A protein surface made mostly of loops poses an awkward chemical problem. Many of its polar groups belong to the backbone and are already well served by water, so a binder that covers them has to offer something in exchange. The site here, on a macro domain-containing protein from flowering plants (Mesangiospermae), is such a surface, and the binder is a nanobody. All structures and binding outcomes below come from computation, with no experimental measurement behind them.

Target sequence: MECDGKEVVFKLSENCVLKIVKGDITQWSVDGSSDAIVNPANKRMLGGGGADGAIHDAAGPQLRAACYEVPEVLPGVRCPTGEARITQGFNLPASHVVHAVGPVYNAKKNPKELLETAYRNSLRVAKENNIQYIAFTAISCGSFRYPLDEAASIAISMVNEFGKDFKEVHFVMFSDDTYTMWVNKAKGSSPDSPPSQQDRSSSTSSKTVKTGFFSKFNCFS

Starting nanobody: QVQLVESGGGLVQAGGSLRLSCAASESISSFNVMGWFRQAPGPEREFVATIFLRGGRTYYRNSVKGRFTISRDNAKNTVYLQMNNMKPEDTAVYYCAAARRGAKENPNRYDYWGQGTQVTVSS

The two are predicted to dock like this:
């Protein structure tokens, strides 16, 4: 099964591109040595449903074993909400996994700040580990129920602000709805896009490829 | 239509060496990865080696590390498998494979396959 039918490319800086791709995060890689996928994890880091489960399945059991060795900072908590930890990718094509814990939308005060912090810490941890190519799913948009429109705005804003030191930043979106939302938010945030309407939103000249129906996993979590 | 054509198979004595080639019908830089798999009598096609074509990172099955080397020549659109110190358990049909998406040792992630070339290691 193939999820990589659509791609839109944006320039974040002279040396960094943002790609929004319809695809399967578990099949994503660039060079197999300085690339990382971001896993939408929970605080225990021992797997879950959605994209987290798919990532663990694809990586094989060594990923869970590595996650188990991450020190607990509180009983049962390896990675508090808003934080990130890094492991090897094992059987994944990507060399590393950054495990990021976003907020459960209606269970936390300040879910916006927590989601921003999850993106920022993911980028920071990846940079500290010499990652040059990083790929995200839609953090907190699965069982954590973060509204898709708000989450997309936060994700694009954080990558625009903190992602420019990477060679490539990708959003690998499972569903058409998520893909379209991310593309629209990125067009509205592009610094080089001409005005498209009265609201001063910017749009980029981007090529979008139509996609067919794909598997229902990997983009929720 | 991507075509992958293996060559260089044959009979070799234990302890000997053999070099397989896989010529691609298009630029190998268009793929994310290329690799080698093998199938001995039995149901499973087993991973041997892979190379990420962007950057040249390689991965090997443990039993061939230090004996086998995967490499590439972009100008000839060819990937190679140098097999040294060969053992009877290396006897198999060897297949070249390529993918445009990420893959490592999982054969189901590879989209394009060659026809295979027989390698036989005699005692």
């Amino acid at each position: 099964m193939e999820c990589d039918g659509k791609e839109v490319v944006f320039k974040l800086s002279e040396n960094c591109v943002l790609k929004i791709v319809k695809g399967d995060i578990t099949q994503w890689s660039v060079d197999g040595s300085s690339d990382a996928i971001v896993n939408p994890a929970n605080k225990r880091m021992l797997g879950g449903g959605g994209a987290d489960g798919a990532i663990h399945d694809a990586a094989g059991p060594q990923l869970r074993a590595a996650c188990y060795e991450v020190p607990e900072v509180l009983p049962g908590v390896r990675c508090p909400t808003g934080e990130a930890r890094i492991t090897q990718g094992f059987n994944l094509p990507a060399s590393h996994v950054v495990h990021a814990v976003g907020p459960v939308y209606n269970a936390k005060k300040n879910p916006k700040e927590l989601l921003e912090t999850a993106y920022r810490n993911s980028l920071r941890v990846a940079k500290e580990n010499n990652i040059q190519y990083i790929a995200f799913t839609a953090i907190s948009c699965g069982s954590f129920r973060y509204p898709l429109d708000e989450a997309a705005s936060i994700a694009i804003s954080m990558v625009n602000e903190f992602g420019k030191d990477f060679k490539e930043v990708h959003f690998v979106m499972f569903s058409d709805d998520t893909y379209t939302m991310w593309v629209n938010k990125a067009k509205g945030s592009s610094p080089d896009s001409p005005p498209s309407q009265q609201d001063r939103s910017s749009s980029t000249s981007s090529k979008t490829v139509k996609t067919g129906f794909f598997s229902k996993f990997n983009c929720f979590s | 239509q991507v075509q992958l054509v293996e060559s260089g198979g044959g009979l070799v004595q234990a302890g000997g060496s053999l070099r397989l080639s896989c010529a691609a019908s298009e630029s190998i830089s268009s793929f994310n990865v290329m690799g080698w798999f093998r199938q001995a009598p039995g149901p499973e096609r087993e991973f041997v080696a892979t190379i990420f074509l962007r950057g040249g990172r390689t991965y090997y099955r443990n039993s061939v590390k230090g004996r086998f080397t995967i490499s590439r020549d972009n100008a000839k659109n060819t990937v190679y498998l140098q097999m040294n110190n060969m053992k009877p358990e290396d006897t198999a049909v060897y297949y070249c494979a390529a993918a445009r998406r990420g893959a490592k040792e999982n054969p189901n992630r590879y989209d394009y396959w060659g026809q295979g070339t027989q390698v036989t290691v005699s005692s």

Residues are numbered sequentially along each chain, without an antibody numbering scheme.

The site centers on two stretches of the target, Q27 to S33 and F90 to P93. In the starting model, the binder's N32, in CDR1, hydrogen-bonds to target S29 and its backbone. In CDR2, F52 rests against target D31, G32 and P93, R54 lies on V30 and forms a salt bridge with E168, R57 touches S33, and Y59 bonds to the G32 backbone. In CDR3, R101, G102 and R109 gather around target Q27, while K104 reaches the second stretch. Each trial mutates the working design, meaning the best one so far, and is judged against it.

Trial 1 combines F52K and R109Q, and the predicted effect on binding is strongly unfavorable. The variant has no reliable pose, so its contacts are unknown. Lysine replaces the flat ring lying on target D31, G32 and P93 with a flexible, charged chain, while glutamine shortens the side chain touching Q27. Either could cost packing, and neither is kept.

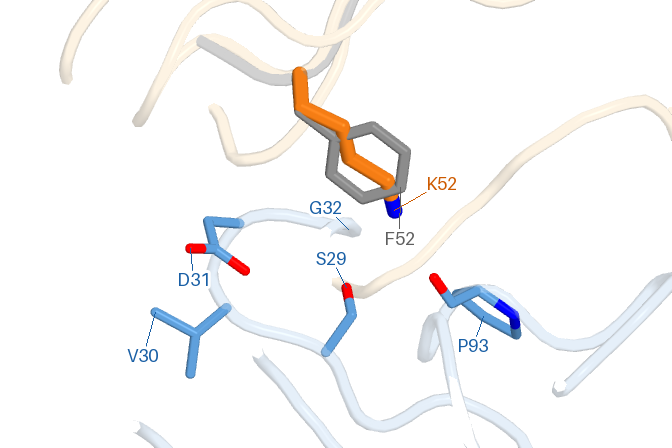
F52K laid onto the earlier pose, with the old side chain gray, the new one orange, and target residues including D31, G32 and P93 blue. In every panel, a dashed line is a polar contact in that particular model; the text counts only contacts that most of the models share.

Trial 2 makes G102A and R109I, and the computed verdict is sharply destabilizing for binding. The binder's G102 had a backbone-to-backbone hydrogen bond with target Q27, a close approach that may leave no room for a methyl group. Branched isoleucine may also fit Q27 less well than arginine. With no dependable pose, the two cannot be separated.

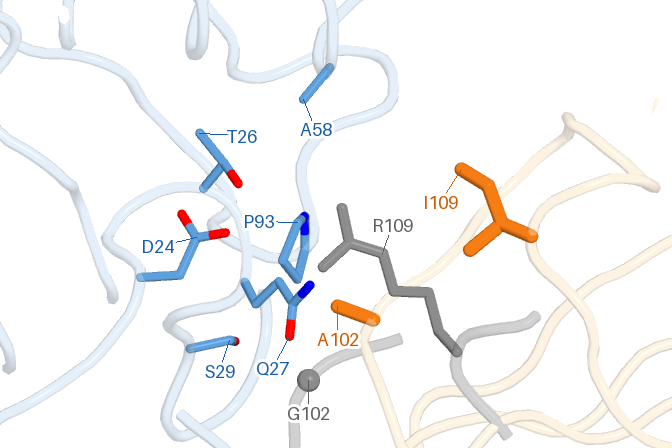
G102A and R109I near target T26, Q27, S29 and P93.

In trial 3, R54K and G102A make the nanobody a much poorer predicted binder than the working design. Lysine keeps the positive charge facing target E168 but lacks arginine's reach and its broad, hydrogen-bonding tip. No convincing complex emerges, though with G102 altered again, this does not show that lysine alone would fail.

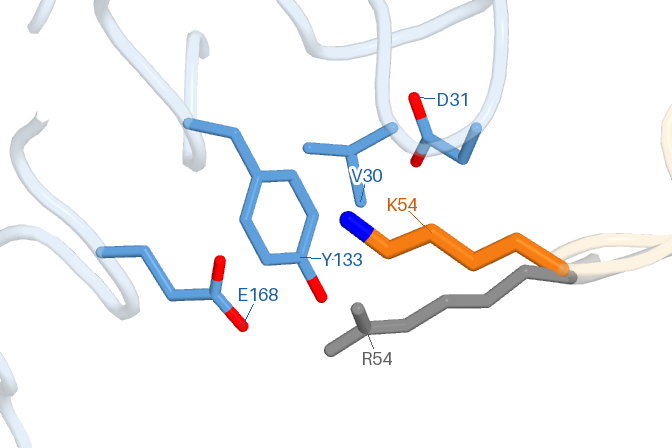
R54K overlaid on the earlier pose, beside target V30, Y133 and E168.

Trial 4, R54I with R101D, appears highly detrimental to modelled binding. Both arginines had acidic partners on the target: E168 for R54, and E2 for R101, which also bonded to Q27. Isoleucine cannot form a salt bridge and aspartate would repel E2, which may be why the variant finds no settled position.

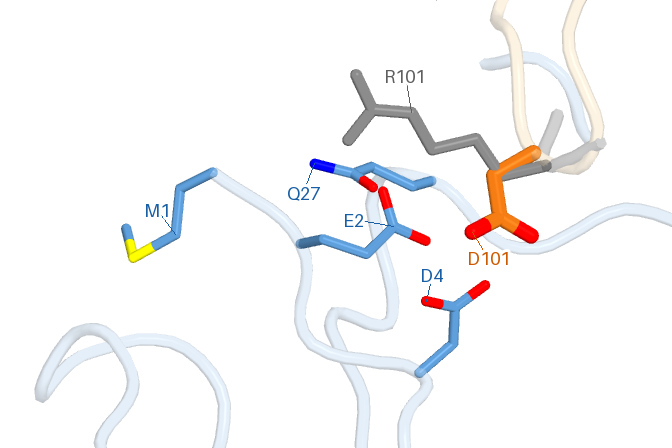
R101D placed on the earlier pose, with target E2, D4 and Q27.

Trial 5 tests K104W alone, and its predicted effect is very unfavorable. The lysine hydrogen-bonded to the backbone of target F90 and L92 and lay against L92 and P93. A slender chain tipped with an amine suits backbone carbonyls, and a rigid indole probably cannot reach them in the same way. The model no longer places the nanobody reliably, so the starting sequence remains the working design.

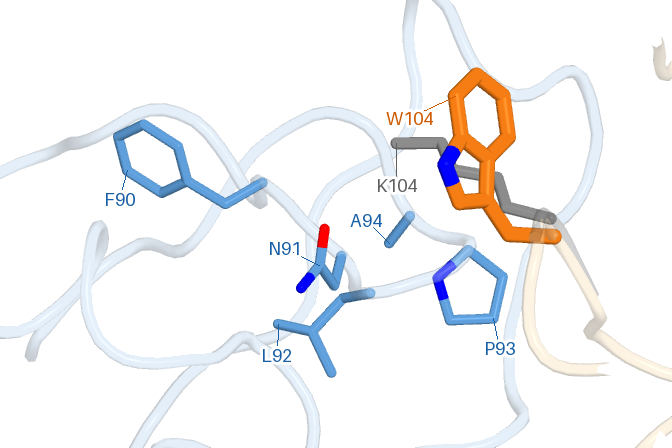
K104W superimposed on the earlier pose, alongside target F90, N91, L92 and P93.

For trial 6, F52Y, the computed verdict is stabilizing for binding. The ring still sits against target D31 and G32, but packing on P93 gives way to a hydrogen bond with that residue's backbone. Tyrosine's hydroxyl seems to satisfy a carbonyl while the ring keeps its seat. Elsewhere, binder R109 gains a bond to the target's T26 backbone, and K104 loses its bond to L92. F52Y joins the working design.

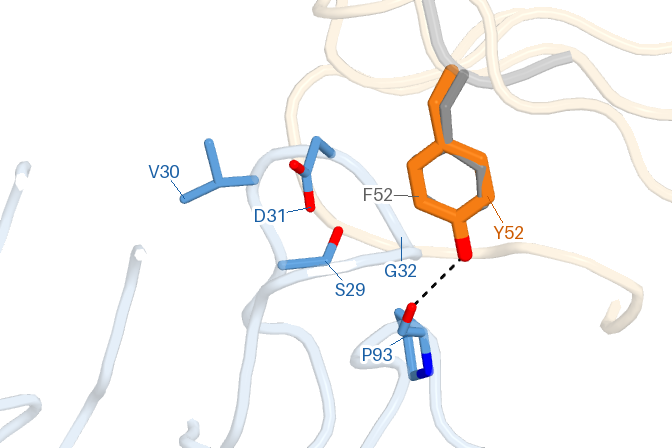
F52Y among target D31, G32 and P93.

Trial 7 brings Y52D and R54Q, giving a far poorer predicted binder than the new working design. Aspartate removes the ring and puts a negative charge near target D31, while glutamine gives up the charge that paired with E168. Both plausibly suit this acidic patch badly, though there is no trustworthy pose to check. The pair is dropped.

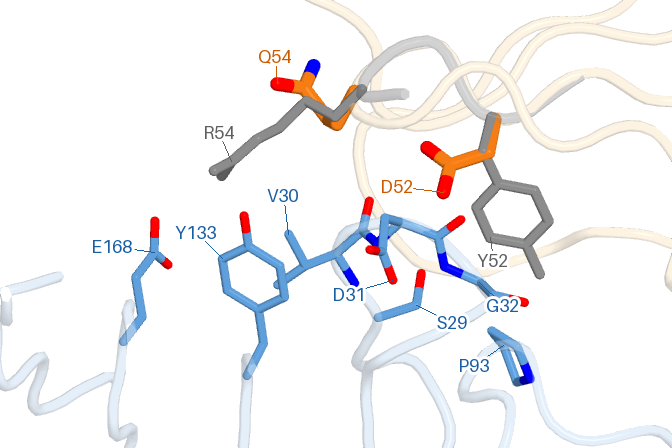
Y52D and R54Q laid onto the earlier pose, near target D31, G32, P93 and E168.

In trial 8, R54F with R100Q looks severely detrimental to computed binding. The binder's R100, in CDR3, had no consistent contact with the target, so suspicion falls on position 54, where phenylalanine might cover target V30 but cannot pair with E168. That remains a guess, since both changed together and the variant's placement is uncertain.

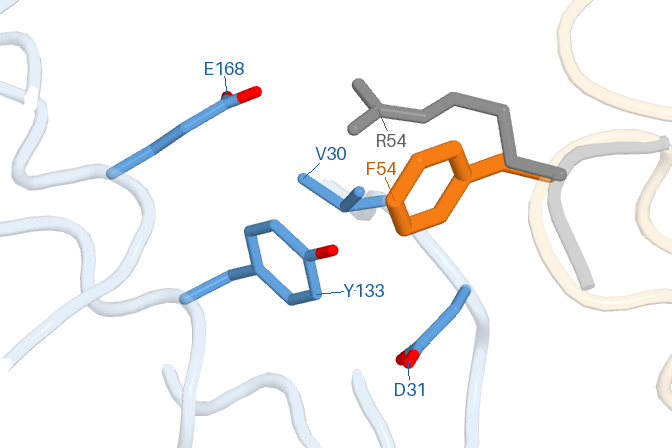
R54F overlaid on the earlier pose, facing target V30, Y133 and E168.

Trial 9 pairs R101K with E105Y, both in CDR3, and the predicted effect is favorable. In the working design R101 simply rests against target Q27, and lysine does the same. E105 only grazed target N91, whereas tyrosine packs against it, and binder K104 regains its bond to the L92 backbone. A ring against an asparagine is a reasonable source of the gain, but neither mutation is tested alone. Both are carried forward.

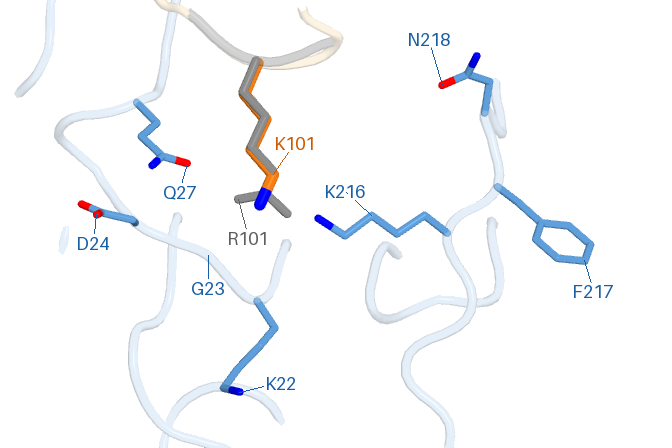
R101K with target residues including D24, Q27 and F217.

Trial 10 makes R100N and R109E, and the modelled verdict is stabilizing for binding. Position 100 has no lasting target contact before or after. R109 leaned on target Q27, while the glutamate merely brushes N91 and P93, and binder K104 again loses its bond to L92. These contacts do not explain the improvement. Both mutations enter the working design.

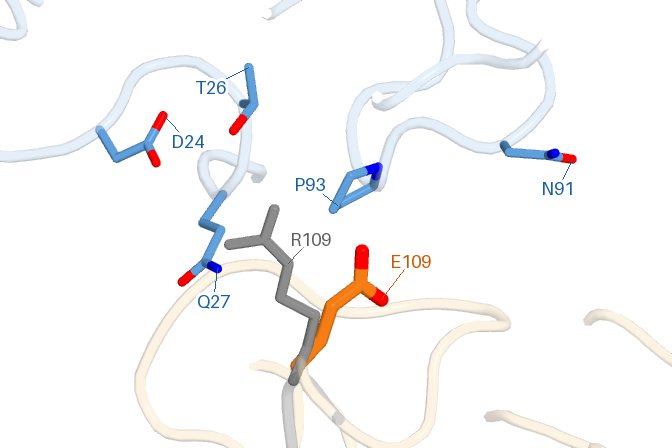
R109E with target T26, Q27, N91 and P93.

Relative to that design, trial 11's N32E and R57K yield a much poorer predicted binder, with no well-defined pose. The amide of N32 can both donate and accept hydrogen bonds at target S29, whereas glutamate is longer, charged and only an acceptor. Lysine at 57 looks the milder change, although it could disturb the packing on target S33.

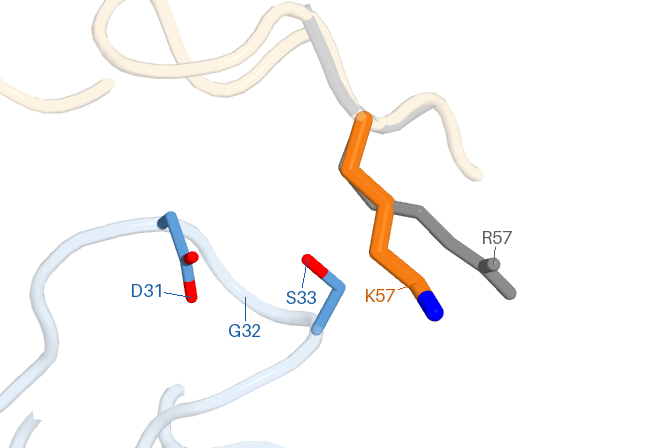
R57K set onto the earlier pose, next to target D31, G32 and S33.

Trial 12, R54Y with A103M, appears very damaging to predicted binding. Tyrosine cannot reproduce the salt bridge to target E168. The binder's A103, in CDR3, only skimmed target S29 and P93, and methionine may need more room than that spot offers. The complex is too uncertain to tell which matters more.

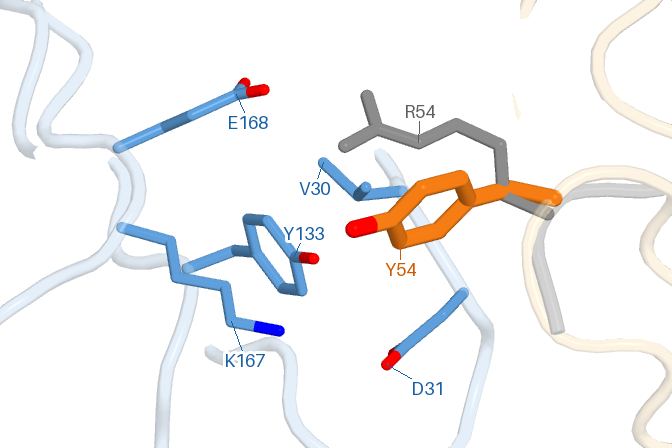
R54Y laid onto the earlier pose, near target V30, K167 and E168.

Trial 13 isolates G102Q, and the computed effect is strongly unfavorable. Glycine's backbone bonded to that of target Q27, and with glutamine no credible pose remains. Glycine can approach closely and adopt backbone angles that other residues resist. A need for either property would also fit the earlier results with alanine.

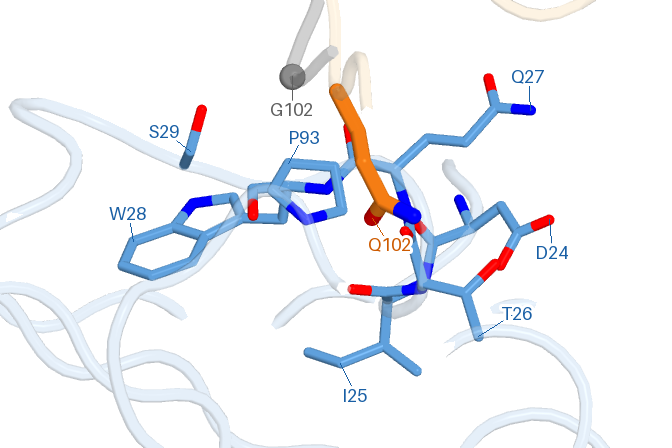
G102Q overlaid on the earlier pose, by target T26, Q27, W28 and S29.

For trial 14, N32I with G102Q, the predicted verdict is heavily destabilizing for binding. Isoleucine's side chain has no polar group to offer target S29, and the nanobody again lacks a reliable placement. G102Q does comparable harm alone, however, so this says little about position 32.

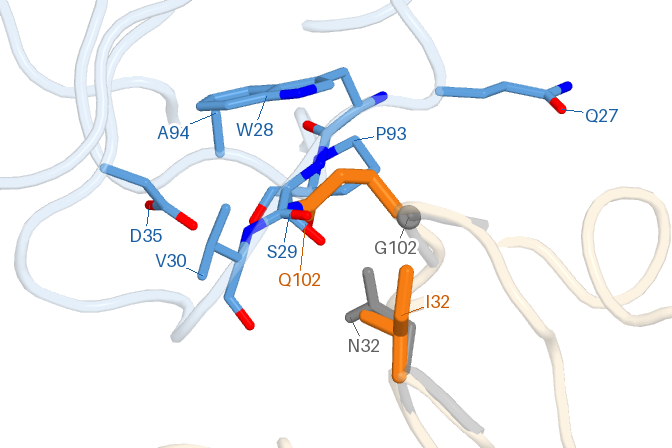
G102Q and N32I placed on the earlier pose, with target Q27, W28, S29 and V30.

In trial 15, the reversions Y52F and N100R make a far poorer predicted binder than the working design. The pose shifts: phenylalanine keeps no steady hold on the target where tyrosine had engaged D31, G32 and P93, and binder N32 loses a hydrogen bond to target S29. Position 100 still makes no regular contact. The hydroxyl may help hold the nanobody in register, though arginine could also act indirectly.

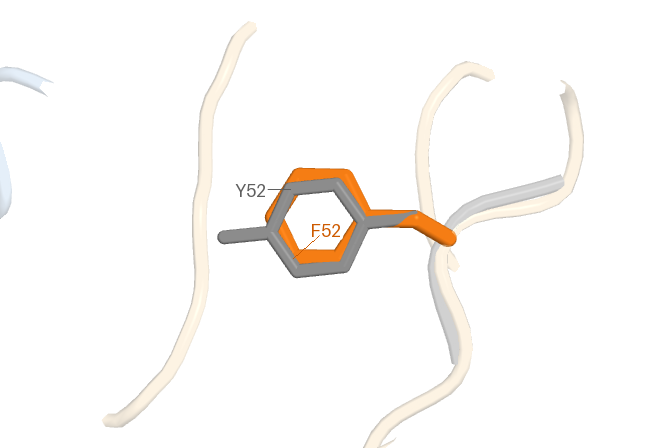
Y52F with the old binder laid onto the new pose, where no target residue is near enough to draw.

Trial 16, A103L alone, appears deeply detrimental to modelled binding. Alanine's faint contact with target S29 and P93 might suggest a gap to fill, yet leucine leaves no dependable pose. Sitting between the binder's G102 and K104, a bulky side chain may disturb their bonds to the target backbone.

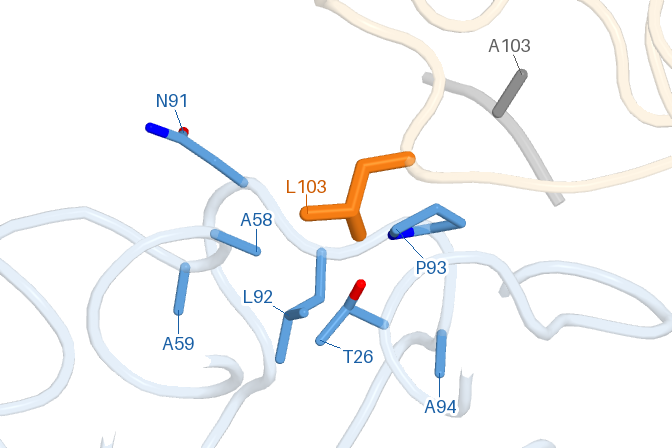
A103L superimposed on the earlier pose, with target N91, L92, P93 and A94.

Trial 17 makes Y52F by itself, and the predicted effect is strongly unfavorable. Phenylalanine still lies against target D31, G32 and P93, and binder K104 even recovers its bond to L92, but the hydrogen bond to the P93 backbone is gone. Since the two residues differ only by a hydroxyl, that bond is the likeliest source of tyrosine's advantage. Y52 stays.

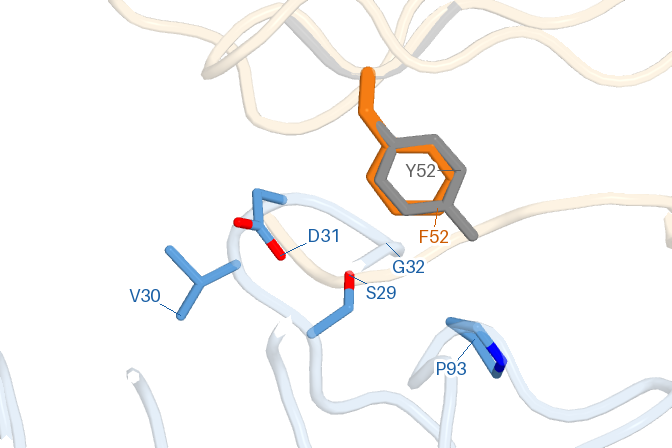
Y52F beside target D31, G32 and P93.

The best design overall is the one from trial 10, carrying F52Y, R100N, R101K, E105Y and R109E. It is predicted to bind far better than the starting nanobody, and its interface is modelled with confidence.

Final sequence: QVQLVESGGGLVQAGGSLRLSCAASESISSFNVMGWFRQAPGPEREFVATIYLRGGRTYYRNSVKGRFTISRDNAKNTVYLQMNNMKPEDTAVYYCAAANKGAKYNPNEYDYWGQGTQVTVSS

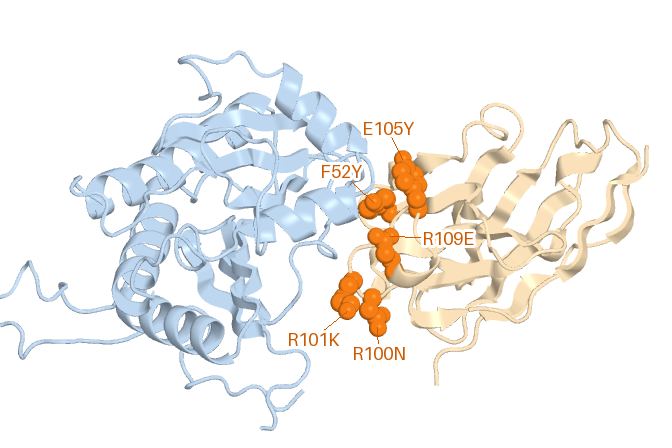
The whole final complex, with the target pale blue, the binder pale orange, and side chains that differ from the start as orange spheres.

The predictions favor a binder that hydrogen-bonds to the backbone of this target's loops. Single mutations give the clearest guidance: tyrosine at 52, with its ring on target D31 and G32 and a bond to P93; glycine at 102, close against Q27; a small residue such as alanine at 103; and a slim donor such as lysine at 104, reaching the F90 backbone. That lysine's additional bond to L92 comes and goes without tracking the outcome.

The rest of the interface is supported less directly. The favored design keeps an amide at 32 for target S29, arginine at 54 for V30 and E168, and arginine at 57 against S33, and it adds an aromatic ring at 105 against N91, but these positions change only in paired mutations. The binder's Y59 bonds to the target's G32 backbone and is never varied. Its arginines at 100, 101 and 109 are replaceable in the combinations kept. The predictions argue against adding bulk at 102 to 104 or removing the hydroxyl at 52, and, more tentatively, against giving up the salt bridge to target E168.